The target is a DUF1367 domain-containing protein, or possibly one domain of it. Its binding site is largely helical, mixing aromatic side chains with many charged ones.

Target sequence: MKLYVQKQLNGSLVPCHNSDWEKAKKLKPNNEYLVEIKQPRNIKFHRKFFALINMLFDNQEQYKNIERLRKDLIIEAGYYDEWVDLNGEIKREAKSVSFAKMSEMEFSELYSRVVDVIVQYFHFDKQDIIDNVEQYF

Starting binder, an 87-residue minibinder: NNNNGGGESEEEREEREEILTELFERIQHLVDDIEDEKEEGGEDSEEIIERLEEELESTKSEFLELVDEDPELASKWFLSEEIEALR

This is the structural model for those sequences.
């Protein structure tokens, strides 16, 4: 059984949506249940990552394709699949940051590493990155 | 600088962004609900899954329609692979 819950200020967990309330009705009052809580992907944090990439793209001239820039940053941050092609050459492909393929915990770590890559390769001050991302948000 | 002169206003773009965000979140919840129902497998699971899948397809179509109306705006906030996975 999976349902979305929200923590109230009083500490209780309540279902988020109508379908979650319908699932919760199957549970019996005063019964003990073992639950596992996972943080779902956060759309606002996802948009923050895109704001970071958009800001960088607008402030550099090396990359003409924003998707290439994003993928190269992800690879340089260490998030890639690797194989040997038919020519014997090592190839790397950026891992997907999509909701379907990356957890919120992995995405949070990736975000931090991408900021560090940007500082290293584009010579931005880290605080300036933080401040400018807020403008794109 | 004349938002009234020939296109979508800043308010209209912000509203589109909010609607896209809400639809995308709804899609993720529907996918999770369908997966959960398939794993639990109750007496009415086939009917519930069919209803959820109909709502999912309707929600995907609404999202993609808004994406196709302004692909540049959508590309600012969603991966091309996320959009293509919904087609």
């Amino acid at each position: 059984m999976k349902l979305y819950v929200q923590k109230q200020l009083n500490g209780s967990l309540v279902p988020c949506h109508n379908s979650d309330w319908e699932k919760a009705k199957k549970l019996k009052p005063n019964n003990e249940y073992l639950v596992e809580i996972k943080q779902p992907r956060n759309i606002k944090f996802h948009r923050k990552f895109f704001a970071l990439i958009n800001m960088l793209f607008d402030n550099q001239e090396q990359y003409k394709n924003i998707e290439r820039l994003r993928k190269d940053l992800i690879i340089e941050a260490g998030y890639y699949d690797e194989w040997v092609d038919l020519n014997g050459e090592i190839k790397r492909e950026a891992k997907s940051v999509s909701f379907a393929k990356m957890s919120e915990m992995e995405f949070s770590e990736l975000y931090s590493r991408v900021v560090d890559v940007i500082v290293q390769y584009f010579h931005f001050d880290k605080q300036d990155i933080i401040d400018n991302v807020e403008q794109y948000f | 600088n004349n938002n009234n002169g020939g296109g979508e206003s800043e308010e209209e773009r912000e509203e589109r962004e909010e609607i896209l965000t809400e639809l995308f979140e709804r899609i993720q919840h529907l996918v999770d609900d369908i997966e959960d129902e398939k794993e639990e497998g109750g007496e009415d699971s086939e009917e519930i899954i069919e209803r959820l899948e109909e709502e999912l397809e309707s929600t995907k179509s609404e999202f993609l329609e808004l994406v196709d109306e302004d692909p540049e705006l959508a590309s600012k906030w969603f991966l091309s692979e996320e959009i293509e996975a919904l087609r």

All structures and outcomes here are computed by a prediction model, not measured in a laboratory. Each variant is compared with the parent sequence, the best design so far. Mutated residues are the binder's, and the partners they touch are the target's.

## Variant 1

Problem: Binder His29 rests against target Tyr4 and His17, while Ser80 and Glu81 hydrogen-bond to Glu67 and Ser96, respectively. What does His29Asn + Ser80Val + Glu81Met do?

Solution: It ranks far worse, with no reliable placement. Removing a ring and hydrogen-bonding side chains together may cost too much.

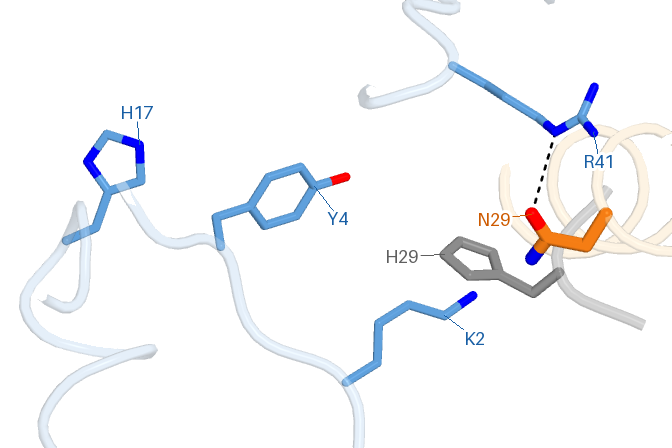
His29Asn near target Tyr4 and His17, with the old side chain gray, the new orange and target residues blue. Only one of the repeated predictions is pictured each time, with dashes for its possible hydrogen bonds; the description keeps to bonds found in a majority of the models.

## Variant 2

Problem: Lys76 hydrogen-bonds through its backbone to target Asn54; Leu79 lies against Phe50, Arg70, Val97 and Ser98. How does Lys76Arg + Leu79Asp fare?

Solution: The pair ranks far better and becomes the parent sequence. Arg76 adds packing on Asn54 and Ile66 and a salt bridge to Asp58. Asp79, despite nearby Glu67, bridges to Arg70 and Lys71. Complementary charges probably explain the gain.

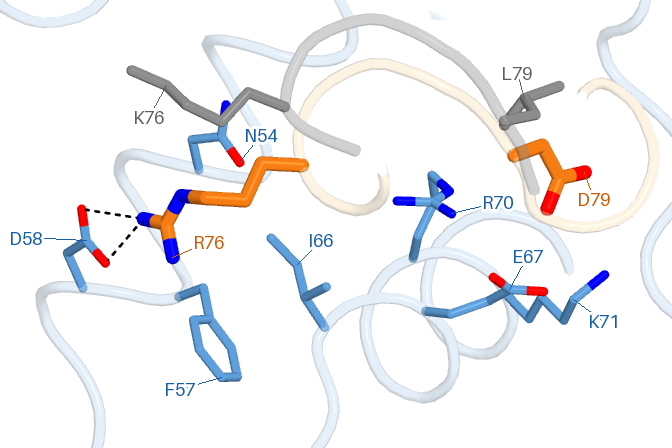
Lys76Arg + Leu79Asp with target Asp58, Arg70 and Lys71.

## Variant 3

Problem: Glu35 grazes target Lys2, Trp77 packs against Arg47, Phe50 and Ala51, and Ser80 hydrogen-bonds to Glu67. What follows from Glu35Gln + Trp77Tyr + Ser80Gly?

Solution: A far worse ranking, and an uncertain pose. Tyrosine may cover less of tryptophan's patch, and glycine lacks serine's hydroxyl.

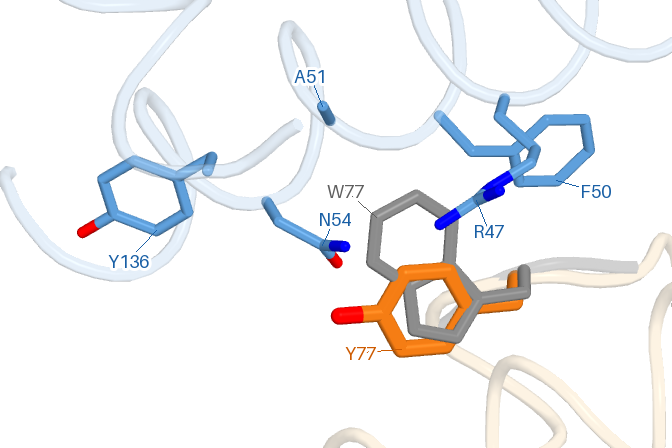
Trp77Tyr beside target Arg47, Phe50 and Ala51.

## Variant 4

Problem: Glu18 has no stable partner, Asp36 engages target Met1, Lys2 and Lys23, and Asp79 pairs with Arg70 and Lys71. Where does Glu18Asp + Asp36Trp + Asp79Val land?

Solution: It ranks worse. Asp18 gains a salt bridge to Arg47, but Trp36 merely leans on Lys23 and Val79 only brushes its neighbors. Lost charge pairs likely outweigh the gain.

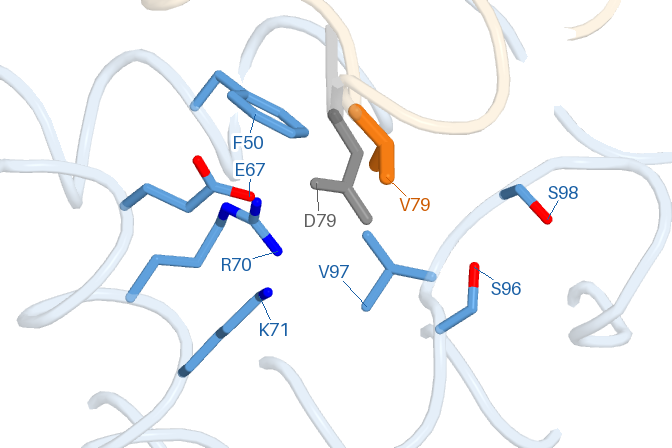
Asp79Val near target Phe50, Arg70 and Lys71.

## Variant 5

Problem: Asp36 bonds to target Lys23 and the Lys2 backbone; Ser80 holds Glu67 through both backbone and side chain. What about Asp36Tyr + Ser80Pro?

Solution: This variant ranks worse. Tyr36 packs against Lys23 and Pro80 against Glu67, without the old bonds. Proline has neither a hydroxyl nor a backbone NH to donate, a plausible cost.

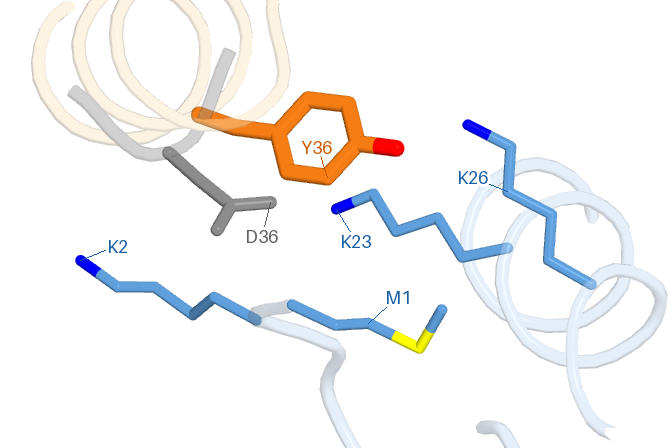
Asp36Tyr among target Met1, Lys2 and Lys23.

## Variant 6

Problem: Glu8 has no lasting contact, His29 touches target Tyr4 and His17, and Asp36 meets Met1, Lys2 and Lys23. How does Glu8Leu + His29Gln + Asp36Tyr compare?

Solution: It ranks better and is carried forward. Tyr36 again rests on Lys23, while Leu8 and Gln29 find no stable partners, so contacts do not explain the gain. Tyr36 is evidently tolerated, casting suspicion on the earlier Pro80.

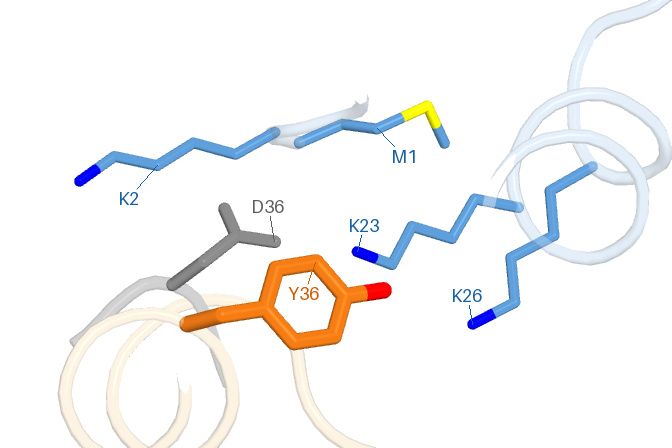
Asp36Tyr near target Lys23 and Lys26.

## Variant 7

Problem: Phe78 touches target His46 and hydrogen-bonds through its backbone to Arg70, which also pairs with Asp79. What happens with Phe78Glu + Asp79Glu?

Solution: The design ranks far worse and cannot be placed confidently. An aromatic ring is gone, and the added charge and reach may clash with target Glu67.

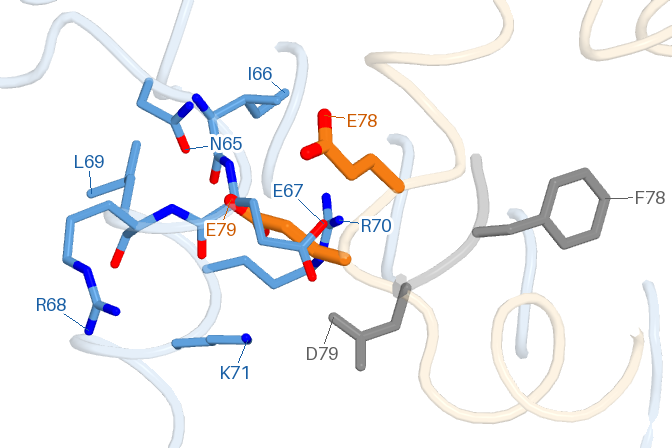
Phe78Glu + Asp79Glu, laid onto the earlier pose, near target Glu67, Arg70 and Lys71.

## Variant 8

Problem: Asp32 brushes target Tyr4, Arg76 engages Asn54 and Asp58, and Ser80 bonds to Glu67. What comes of Asp32Tyr + Arg76Val + Ser80Arg?

Solution: No dependable pose emerges, and it ranks far worse. Valine cannot form the Asp58 salt bridge, and arginine may be too bulky for serine's place.

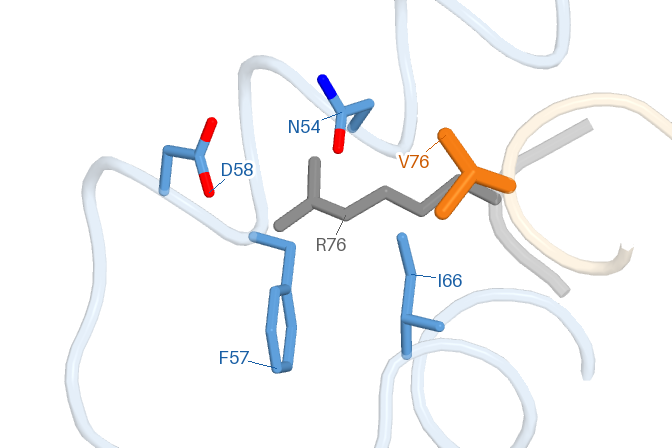
Arg76Val facing target Asn54, Asp58 and Ile66.

## Variant 9

Problem: Phe24 lies against target Ile43 and Phe99, Tyr36 against Lys23, and Glu40 hydrogen-bonds to the Met1 backbone. How does Phe24Val + Tyr36Ser + Glu40Phe do?

Solution: The trio ranks worse. Phe40 meets Met1, Lys26 and Leu27, but Val24 loses contact and Ser36 just grazes Met1. Shrinking both aromatic residues probably sacrifices more packing than Phe40 supplies.

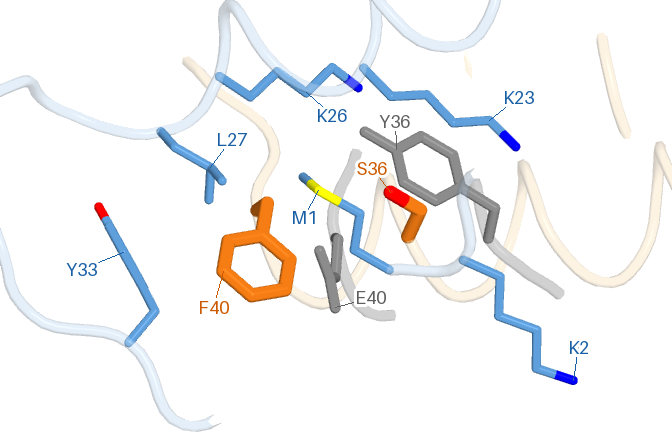
Tyr36Ser + Glu40Phe near target Met1, Lys23, Lys26 and Leu27.

## Variant 10

Problem: Glu14 has no regular partner, Glu17 skims target Arg47, and Thr21 rests on Ile43. What results from Glu14Lys + Glu17Arg + Thr21Leu?

Solution: Ranking better, it becomes the parent sequence, with a shifted pose. Lys14 remains unengaged. Arg17 hydrogen-bonds to the Tyr136 backbone despite Arg47's like charge, and Leu21 packs against both Ile43 and Arg47. Binder Glu18 now pairs with Arg47, and binder Arg26 reaches His17 and Ser19. Longer side chains may help, though no mutation is isolated.

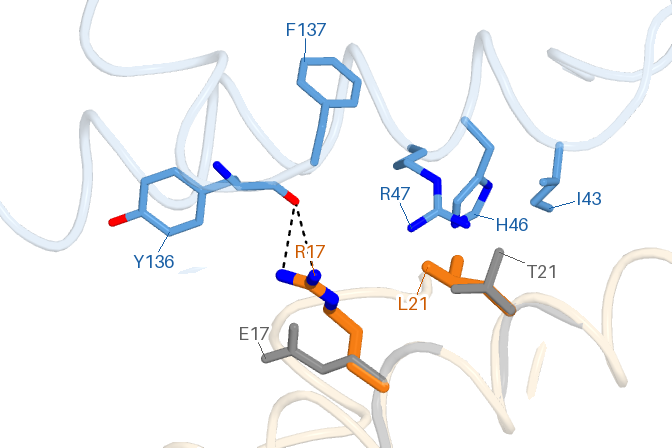
Glu17Arg + Thr21Leu near target Ile43, Arg47 and Tyr136, with the old binder laid onto the new pose.

## Variant 11

Problem: Glu18 forms a salt bridge with target Arg47, Glu37 grazes Lys23, and Ser75 brushes Ile66 and Arg70. What is the effect of Glu18Gln + Glu37Asp + Ser75Pro?

Solution: It ranks worse. Gln18 only hydrogen-bonds to Arg47, Asp37 loses contact, and Pro75 touches as lightly as serine did. Neutralizing the charge pair may contribute.

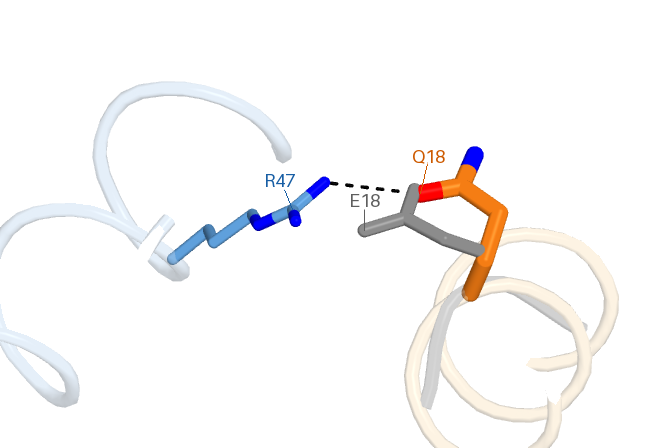
Glu18Gln beside target Arg47, with the old binder laid onto the new pose.

## Variant 12

Problem: Arg17 and Glu25 hydrogen-bond to the backbones of target Tyr136 and Ile43, respectively; Arg76 holds Asn54, Asp58 and Ile66. How does Arg17Gly + Glu25Lys + Arg76Lys turn out?

Solution: This one ranks far worse, its pose unresolved. Glycine removes a side chain and can loosen a helix, while Lys25 reverses a charge. Lys76 made no Asp58 bridge in the starting design, so charge alone may not replace arginine.

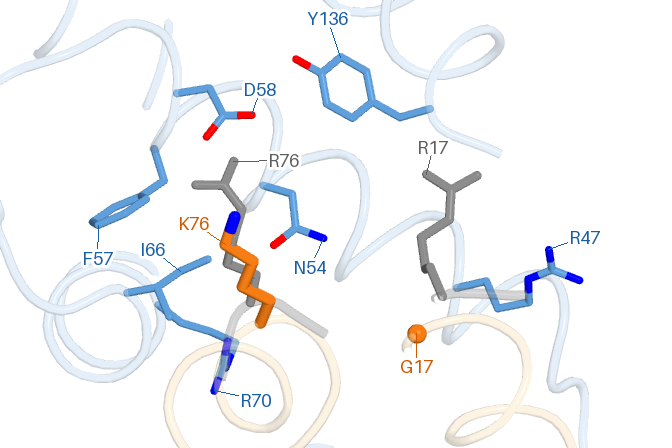
Arg17Gly + Arg76Lys with target Asn54, Asp58 and Tyr136.

## Variant 13

Problem: Gln29 now touches target Tyr4, Asp33 pairs with Lys2 and Lys23, and Ser80 bonds to Glu67. What does Gln29Trp + Asp33Leu + Ser80Asn bring?

Solution: A worse ranking and a shifted pose. Trp29 only skims Arg41, Leu33 finds no partner, and Asn80 scarcely reaches Glu67. The missing salt bridges and hydrogen bonds are likely causes.

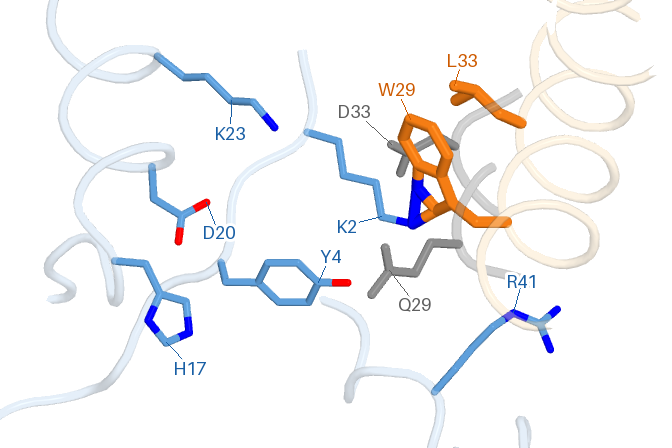
Gln29Trp + Asp33Leu near target Lys2, Tyr4, Lys23 and Arg41.

## Variant 14

Problem: Ile48 rests on target Lys23, Arg76 engages Asn54, Asp58 and Ile66, and Phe78 touches His46. Where does Ile48Val + Arg76His + Phe78Tyr stand?

Solution: The pose moves, and the variant ranks worse. Tyr78 keeps His46, but Val48 loses Lys23. His76 retains packing without the Asp58 bridge, perhaps because histidine is shorter and mostly neutral.

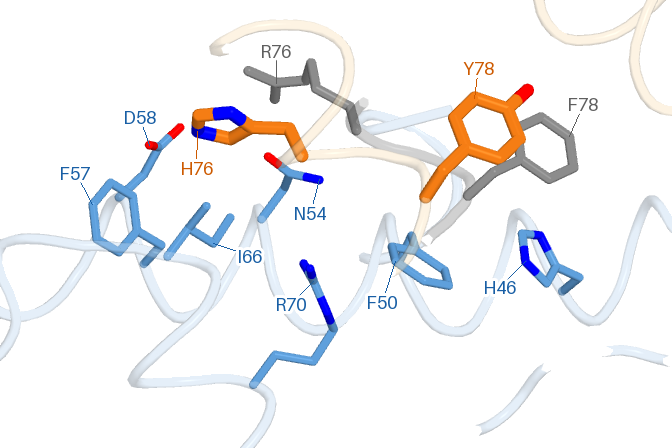
Arg76His + Phe78Tyr with target His46, Asn54 and Asp58.

## Variant 15

Problem: Glu25 lies against target Asn42 and Ile43, hydrogen-bonding to the latter's backbone, and Ile48 touches Lys23. What about Glu25Gln + Ile48Glu?

Solution: It ranks about level, so the parent sequence stays. Gln25 preserves the contacts, suggesting that they need no negative charge. Glu48 trades packing for a salt bridge with Lys23.

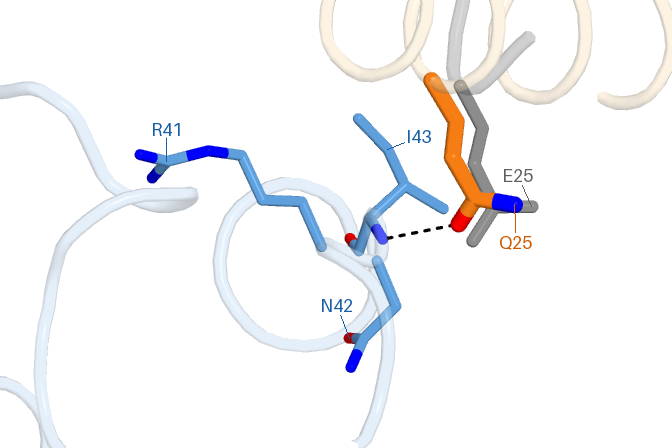
Glu25Gln beside target Asn42 and Ile43.

## Variant 16

Problem: Arg26 bonds to target His17 and Ser19, Tyr36 now covers Met1 and Lys2, and Trp77 spans Arg47, Phe50, Ala51 and Asn54. How does Arg26Gln + Tyr36Asp + Trp77Val fare?

Solution: It ranks far worse, in an altered pose. Gln26 and Asp36 disengage, and Val77 keeps only a backbone hydrogen bond to His46. Losing tryptophan's broad surface plausibly matters, as in variant 3.

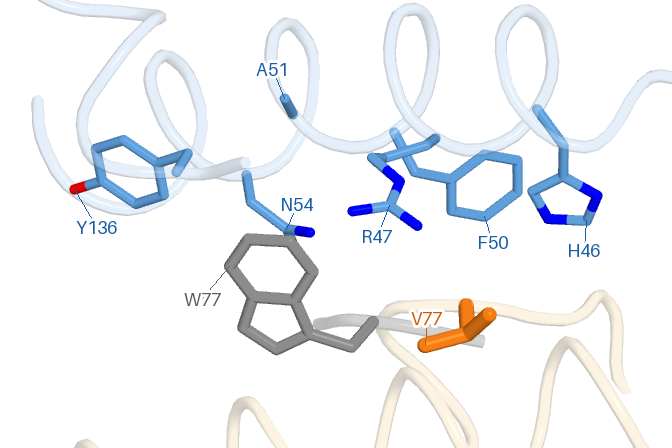
Trp77Val facing target His46, Arg47, Phe50 and Asn54.

## What the target wants

The best design is variant 10, which ranks far better than the start and has a confidently predicted interface. It carries Glu8Leu + Glu14Lys + Glu17Arg + Thr21Leu + His29Gln + Asp36Tyr + Lys76Arg + Leu79Asp.

Final sequence: NNNNGGGLSEEERKERREILLELFERIQQLVDDIEYEKEEGGEDSEEIIERLEEELESTKSEFLELVDEDPELASRWFDSEEIEALR

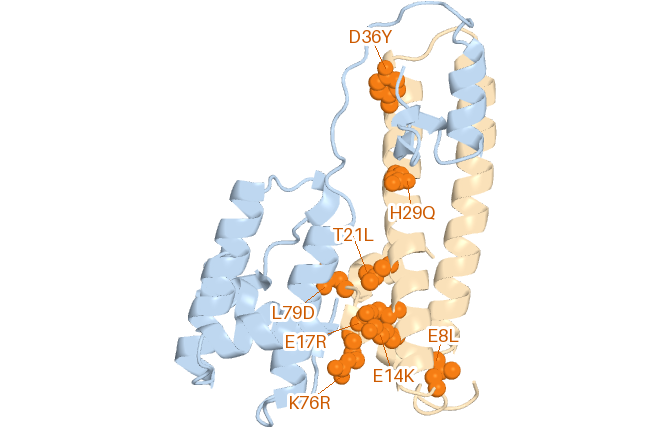
The final complex, target pale blue and binder pale orange, with side chains that differ from the start as orange spheres.

The predictions favor a core at binder positions 76 to 80: arginine at 76 reaching target Asp58, tryptophan at 77 over Arg47 and Phe50, an aromatic at 78 against His46, aspartate at 79 for Arg70, and serine at 80 for Glu67.

Along the binder's first helix, they favor Leu21 and Phe24 against target Ile43, acids at 18 and 33 facing Arg47 and Lys2/Lys23, hydrogen-bonding arginines at 17 and 26, and Tyr36 near Met1. Glutamine appears acceptable at 25, as does glutamate at 48.

Because mutations come in groups, individual roles remain inferences. Still, the predictions argue against shrinking Trp77, replacing Arg76 or Ser80, and trading salt-bridging acids for hydrophobic side chains.